Side-chain replacements in a nanobody against a PadR-like regulator

The target was a bacterial transcriptional regulator of the PadR-like family: MATKALIAASTKPMVLSILSYGENYGYNIIQEVERMSGGELQWTDAMLYPVLKRMEKEKLISSRWVKTESGRKRKYYKITDTGRAKLTEEKTQWLNVNTIFESLWGNQDRLSLTEIQIPIQ

The starting binder was a nanobody: QVQLVETGGGLVQPGGSLKLSCAASGSISGILDMGWYRQAPGKQRELVATMLRDDSTYSEDSVKGRFTISRDNAKNTVYLQMNSLKPEDTAVYYCNAEVRGRGLVDYWGQGTQVTVSS

A model of the two together, with the target as the first chain:
Amino acid sequence: MATKALIAASTKPMVLSILSYGENYGYNIIQEVERMSGGELQWTDAMLYPVLKRMEKEKLISSRWVKTESGRKRKYYKITDTGRAKLTEEKTQWLNVNTIFESLWGNQDRLSLTEIQIPIQ
Amino acid sequence: QVQLVETGGGLVQPGGSLKLSCAASGSISGILDMGWYRQAPGKQRELVATMLRDDSTYSEDSVKGRFTISRDNAKNTVYLQMNSLKPEDTAVYYCNAEVRGRGLVDYWGQGTQVTVSS
């Protein structure tokens, strides 16, 4: 289960990542995050909508109203060029930190000989 | 699981104003948006205006600038302020809520009549 601080730090890059694959709307973004995380990340409307509003104010995403088959208008979000640049920056930062942790944990962890080889430093 | 009650309809002269109210009750925590639709005699029901949980709003071009959707979260009530009413606005106005459950479910009120006639 992710801590509040980790969830807060990861929400923006996760939203940008999902939107990099195409336009999406708030309800479906919550469902996609829950599905991809195996239920570990159960975002709420109360958490996500303020983030989307801030990201739109920062011009990382834009929105438009889309008519559904039922005649309803639904607000879809699209990643902008500024958002794609931010996503690239976020990917680099998270991958760099992950690489550091893998180095540190690989040196400290002993793995089963039948499953995984431990990297030699 | 969600009940919607509309009030505020009536008879008004062209150029007049009305304010519709839609009070939501029941399992309201899952409401994602609320909105107003209308159906004139012999026509299909059409969207008028909608408001998302984050207060984003949409209004159809035919009413933009004349109708304003707003909300009172303390009362779980959505309003439609209708100004500069025209005979073409005559219809039954329905409140709708889209609610998150095991999927997305629509709830409808019974409607309130708005008649614009001189």

The target site combined helical residues, including Y27, D45, Y49 and K53, with strands carrying W65 and the basic run R72, K73, R74 and K75. The binder's CDR2 lay against target W65, Y49 and nearby lysines, while CDR1 and CDR3 met target Y27, D45 and R72. Residues are numbered sequentially along each chain, not by an antibody scheme.

All structures and effects on binding were computed by a model, not measured. Each variant was built on and compared with the template, the best design up to that point.

The replacement L32I, in CDR1, was predicted to stabilize the complex. Leucine had rested against target Y27 and D45, whereas isoleucine touched Y27 and Y49. Its branched hydrocarbon may have fitted the two rings better, although binder D54 also gained a salt bridge to target K75. This variant became the template.

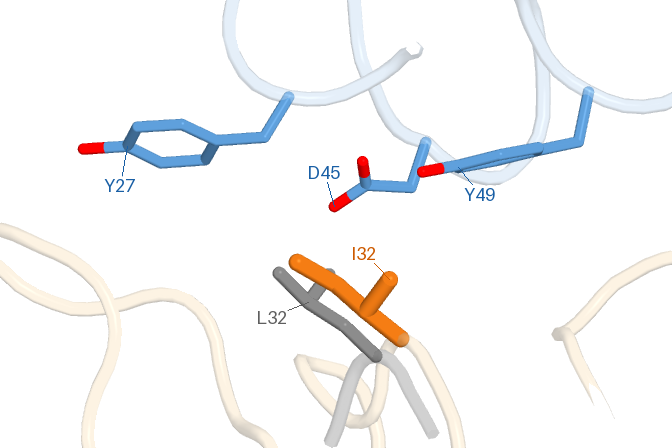
L32I beside target Y27, D45 and Y49, with the old side chain in gray, the new one in orange and target residues in blue. In every panel, a dashed line is a polar contact in that particular model; the discussion ignores those that don't recur across predictions.

In CDR2, Y58I was predicted to destabilize the complex greatly. The tyrosine had lain against target W65 and K73, and with isoleucine the binder could not be placed reliably. A short, branched hydrocarbon may have suited that surface poorly.

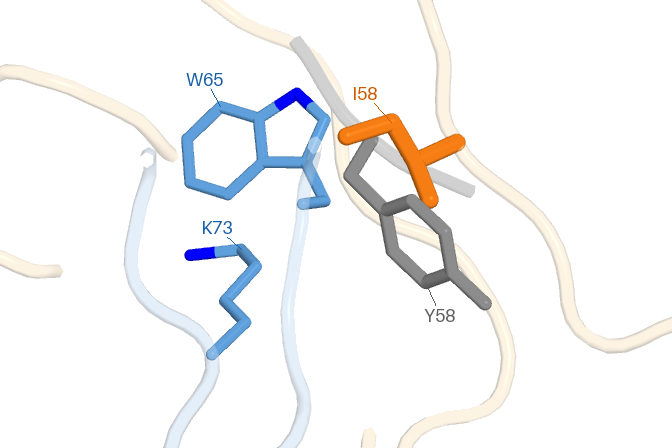
Y58I with target W65 and K73.

A large predicted destabilization followed T50H, also in CDR2. Threonine had touched target W65; histidine instead met target R72 and hydrogen-bonded to the backbone of K73. The new bond evidently did not compensate, perhaps because the ring was too bulky here.

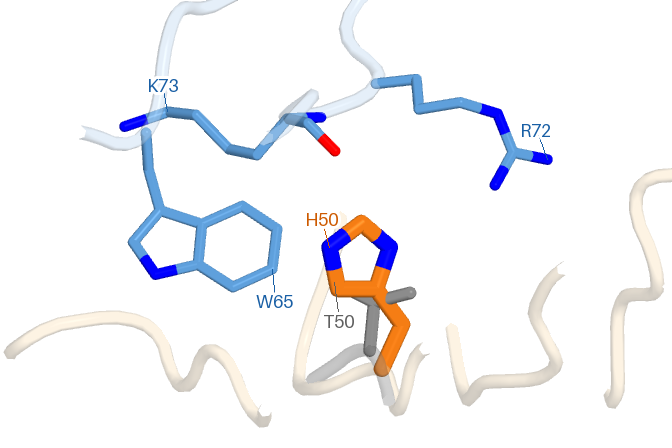
T50H with target W65, R72 and K73.

The CDR3 replacement R100K was predicted to destabilize the complex. Arginine had contacted target Y27 and I30, hydrogen-bonded to Q31 and formed a salt bridge with D45. Lysine kept only the Y27 contact, suggesting that positive charge was not enough without the geometry to engage D45.

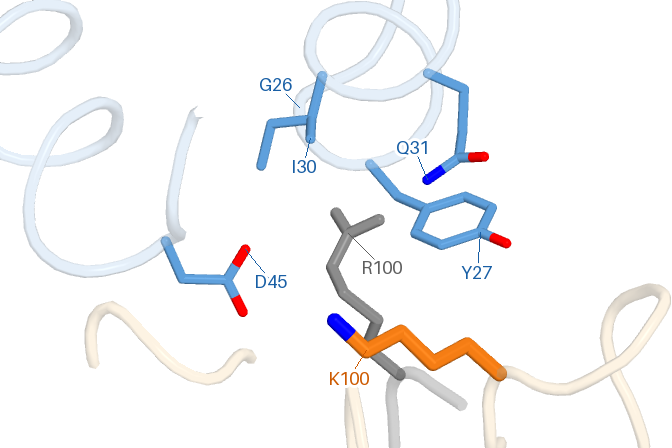
R100K with target Y27, I30, Q31 and D45.

Together, D33Q, T50K and D54F were predicted to be strongly destabilizing. The aspartates had formed salt bridges with target R72 and K75, and the threonine had touched W65. No dependable arrangement emerged. Removing acids and adding a lysine near a basic surface may have been costly, but no single replacement could be blamed.

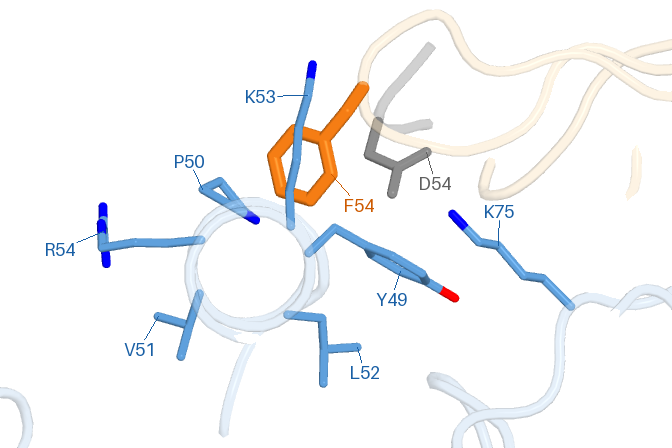
D54F, overlaid on the template's pose, near target Y49, K53 and K75.

Combining R53Y, R100H and D106Y was predicted to stabilize the complex. In CDR2, Y53 lay against target A46 and Y49, where arginine had met D45 and Y49. In CDR3, H100 stayed against target Y27 and held D45 by a hydrogen bond instead of a salt bridge. Binder Y106 exchanged a salt bridge with target R72 for packing against it and a hydrogen bond to R74, while binder D33 also lost its bridge to R72. Ring packing may have outweighed the lost ion pairs, though the credit could not be divided. All three replacements entered the template.

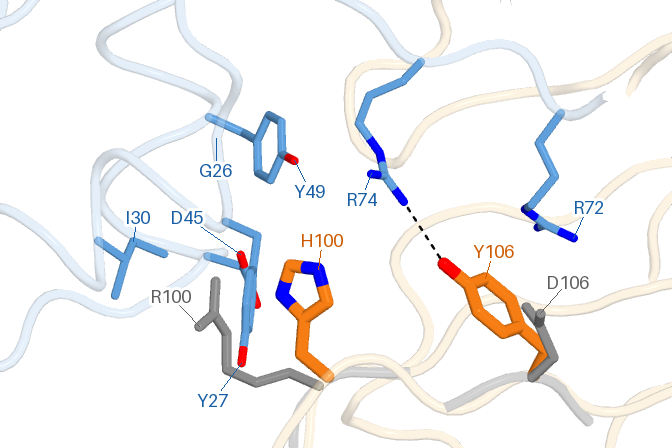
R100H and D106Y with target Y27, D45, R72 and R74.

On its own, D33Q in CDR1 was predicted to stabilize the new complex. The aspartate now only grazed target R72 and K73, whereas glutamine hydrogen-bonded to the K73 backbone. Its extra length and its amide, which can donate a hydrogen bond, probably allowed this. Q33 was carried forward.

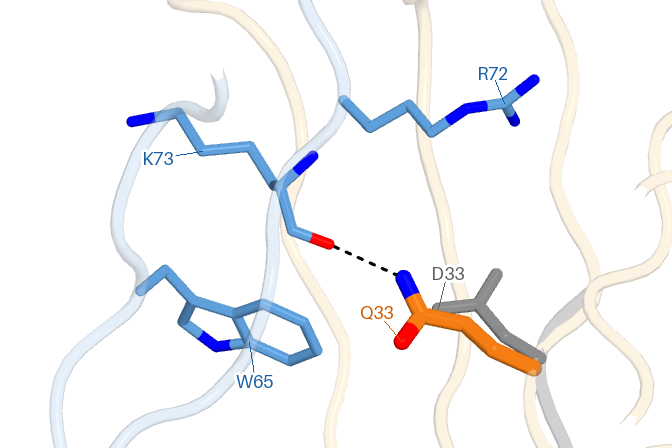
D33Q with target W65, R72 and K73.

The variant carrying L52V, N96E and Y106F had lower predicted stability. Valine kept leucine's contact with target K75 but exchanged Y49 for W65. Binder E96 turned a hydrogen bond with target R72 into a salt bridge, and F106, lacking a hydroxyl, lost the bond to target R74. The losses may have outweighed the added charge pairing, but their effects were not separated.

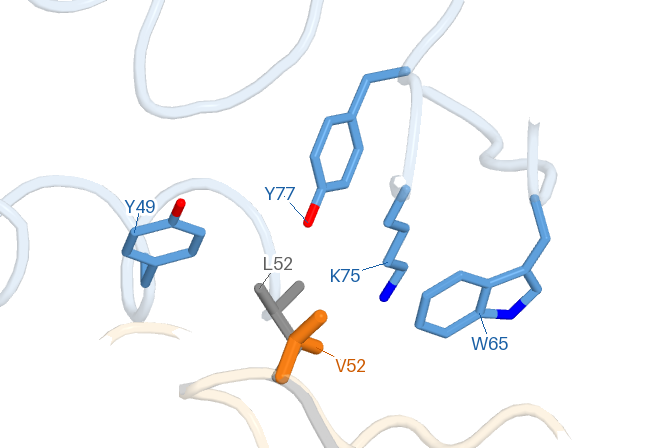
L52V with target Y49, W65, K75 and Y77.

S56P, in CDR2, was predicted to destabilize the complex severely. Proline still touched target K75 but could not reproduce serine's hydrogen bond. Binder D54 also lost its links to target K53 and K75, while binder D55 paired with K53, suggesting that the rigid ring had rearranged the loop.

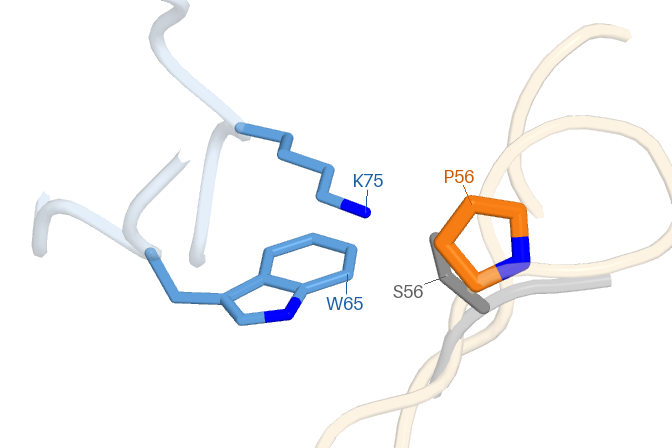
S56P with target W65 and K75.

With T50D, S56L and Y58S, predicted stability fell sharply. The original side chains had covered target W65, K73 and K75, and without them the binder's position was uncertain. Lost packing and the missing hydroxyl at position 56 were both plausible causes.

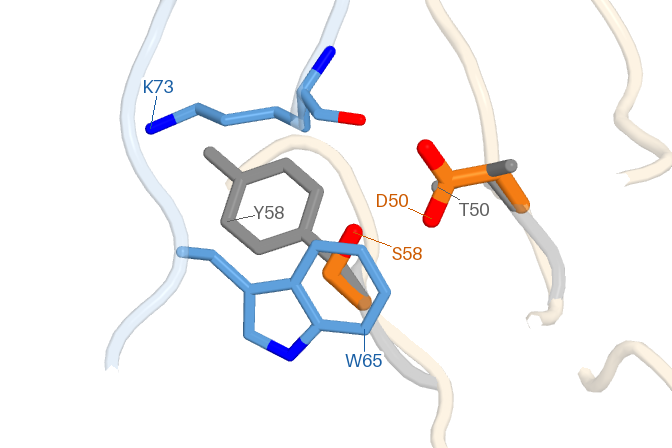
Y58S and T50D, overlaid on the template's pose, with target W65 and K73.

In CDR3, N96R was predicted to destabilize the complex greatly. Asparagine had hydrogen-bonded to target R72. The new arginine pressed against that same residue, bringing two positive charges together, so repulsion was the likely cause.

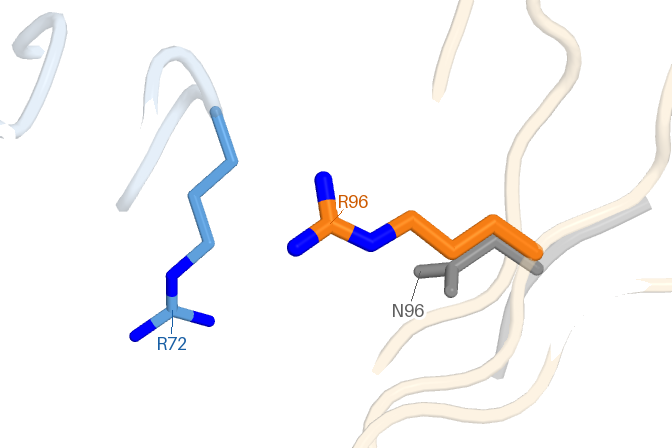
N96R with target R72.

Q33K brought a large predicted destabilization. Glutamine had bonded to the backbone of target K73, and the lysine variant had no trustworthy placement. Positive charge was probably unwelcome so near the target's basic strand.

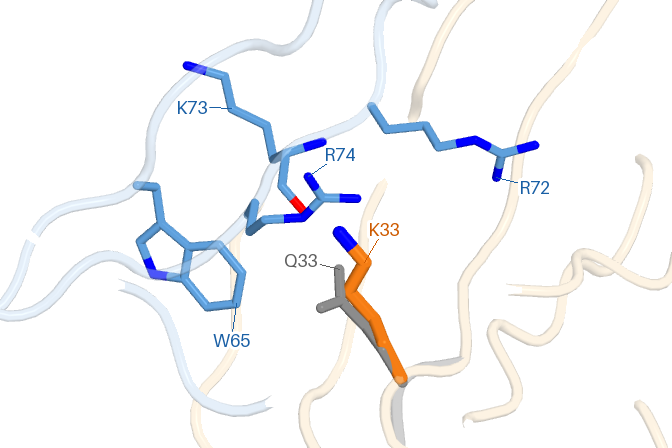
Q33K, overlaid on the template's pose, with target W65, R72, K73 and R74.

Y58W left predicted stability about the same. Tryptophan lay against target W65 and K73 just as tyrosine had, so the larger ring apparently fitted without adding anything useful. The template kept Y58.

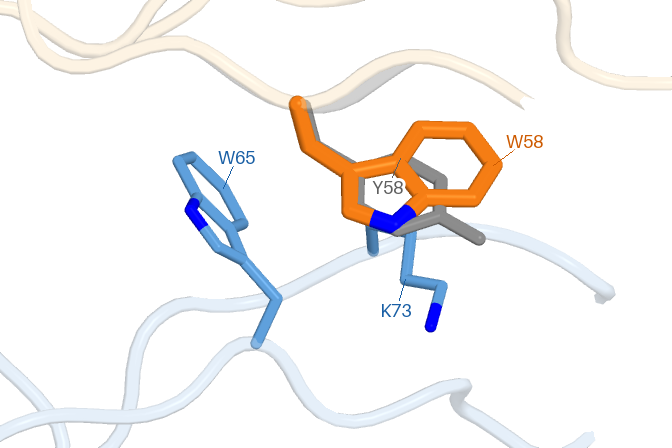
Y58W with target W65 and K73.

The replacement S56G was predicted to destabilize the complex. Glycine gave up serine's hydrogen bond to target K75 and hardly reached that residue, and binder N96 lost its bond to target R72. As with proline, the result pointed to a useful role for the serine hydroxyl.

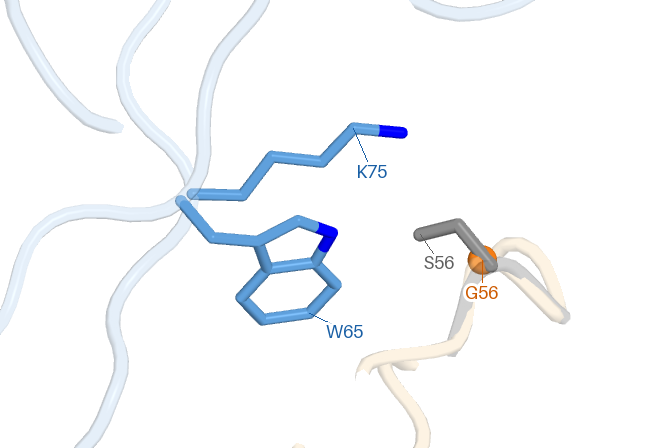
S56G with target W65 and K75.

R102D, in CDR3, was predicted to be essentially neutral. Neither side chain made a lasting contact with the target, which probably explained why reversing the charge mattered so little. The template was unchanged.

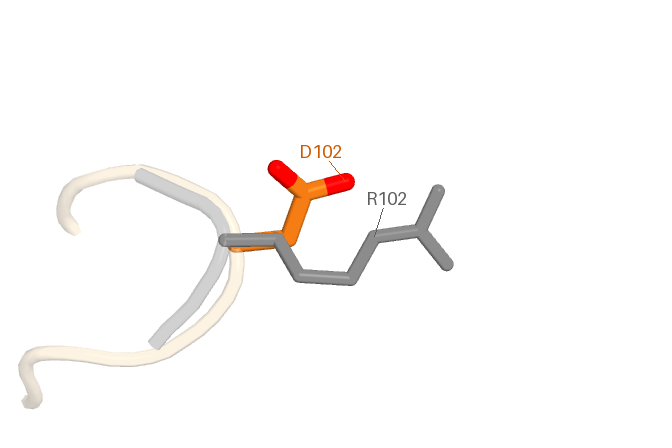
R102D, with no target residue near enough to be drawn.

The reversion H100R made little difference to predicted stability. Arginine kept the contact with target Y27, added I30, and replaced histidine's hydrogen bond to D45 with a salt bridge. Either way of holding D45 seemed adequate, whereas lysine had offered neither. H100 was retained.

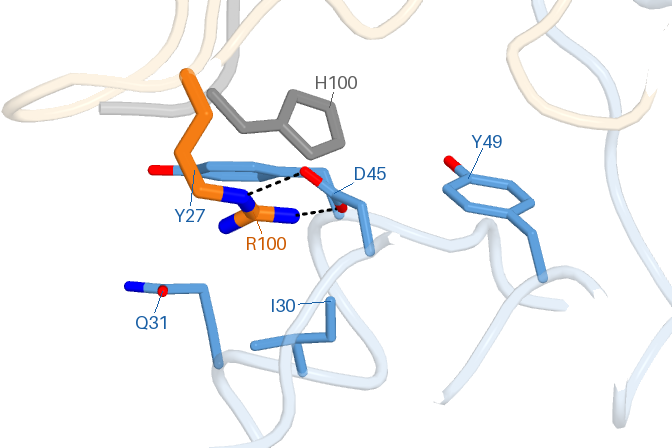
H100R with target Y27, I30, Q31, D45 and Y49.

Introduced together, Y53I, Y58N and Y106E were predicted neither to stabilize nor to destabilize the complex appreciably. Isoleucine kept the contact with target Y49 but lost A46. Asparagine still touched target W65 and K73 and added a hydrogen bond to K73, while glutamate traded the bond to target R74 for a salt bridge with R72. Binder E60 and E98 also gained salt bridges. New polar contacts may have offset the loss of the rings, and the variant was not adopted.

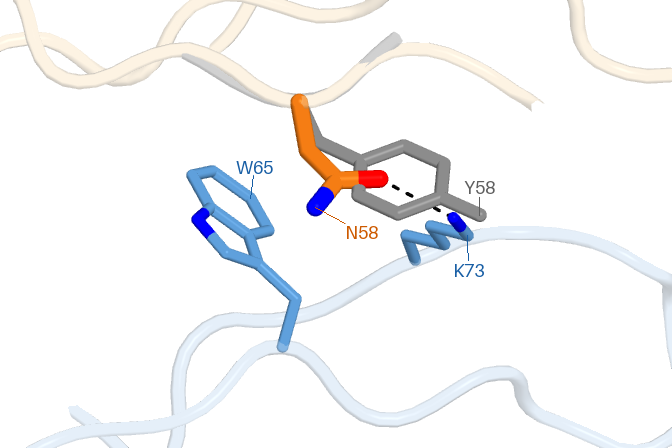
Y58N with target W65 and K73.

The combination of T50S, N96T and Y106G was predicted to destabilize the complex strongly. Serine lost threonine's steady contact with target W65, while binder T96 preserved a hydrogen bond to target R72. Glycine scarcely reached R72 and lost the bond to target R74. Reduced packing was a likely cause, although no replacement was tested alone.

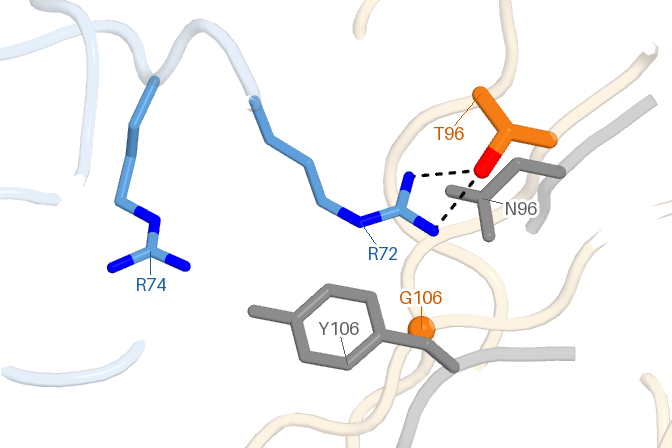
Y106G and N96T with target R72 and R74.

The best design carried L32I, D33Q, R53Y, R100H and D106Y, and its complex was predicted to be far more stable than the starting one. Its sequence was: QVQLVETGGGLVQPGGSLKLSCAASGSISGIIQMGWYRQAPGKQRELVATMLYDDSTYSEDSVKGRFTISRDNAKNTVYLQMNSLKPEDTAVYYCNAEVHGRGLVYYWGQGTQVTVSS

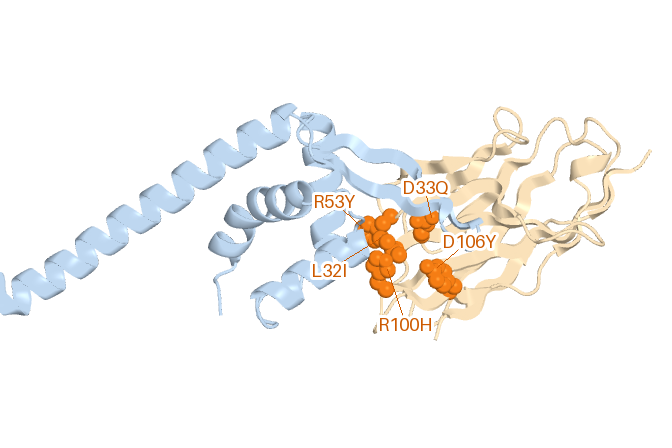
The whole final complex, with the target in pale blue, the binder in pale orange and side chains that differ from the start as orange spheres.

Along the target's strands, the predictions favored hydrogen-bonding partners: binder Q33 for the backbone of target K73, S56 for target K75 and N96 for target R72, with binder D54 supplying an acid for K75. Binder T50 and Y58 covered target W65. Position 58 accepted tryptophan, or asparagine alongside other replacements, but not isoleucine. At position 106, the better designs had tyrosine or glutamate, each combining packing against target R72 with a polar contact.

Against the target's helices, the predictions favored isoleucine at binder position 32 and either histidine or arginine at 100 to engage both target Y27 and D45, while binder L52 and Y53 supplied hydrophobic surface for target Y49. They disfavored positive charge at binder positions 33 and 96, histidine at 50, proline or glycine at 56, and lysine at 100.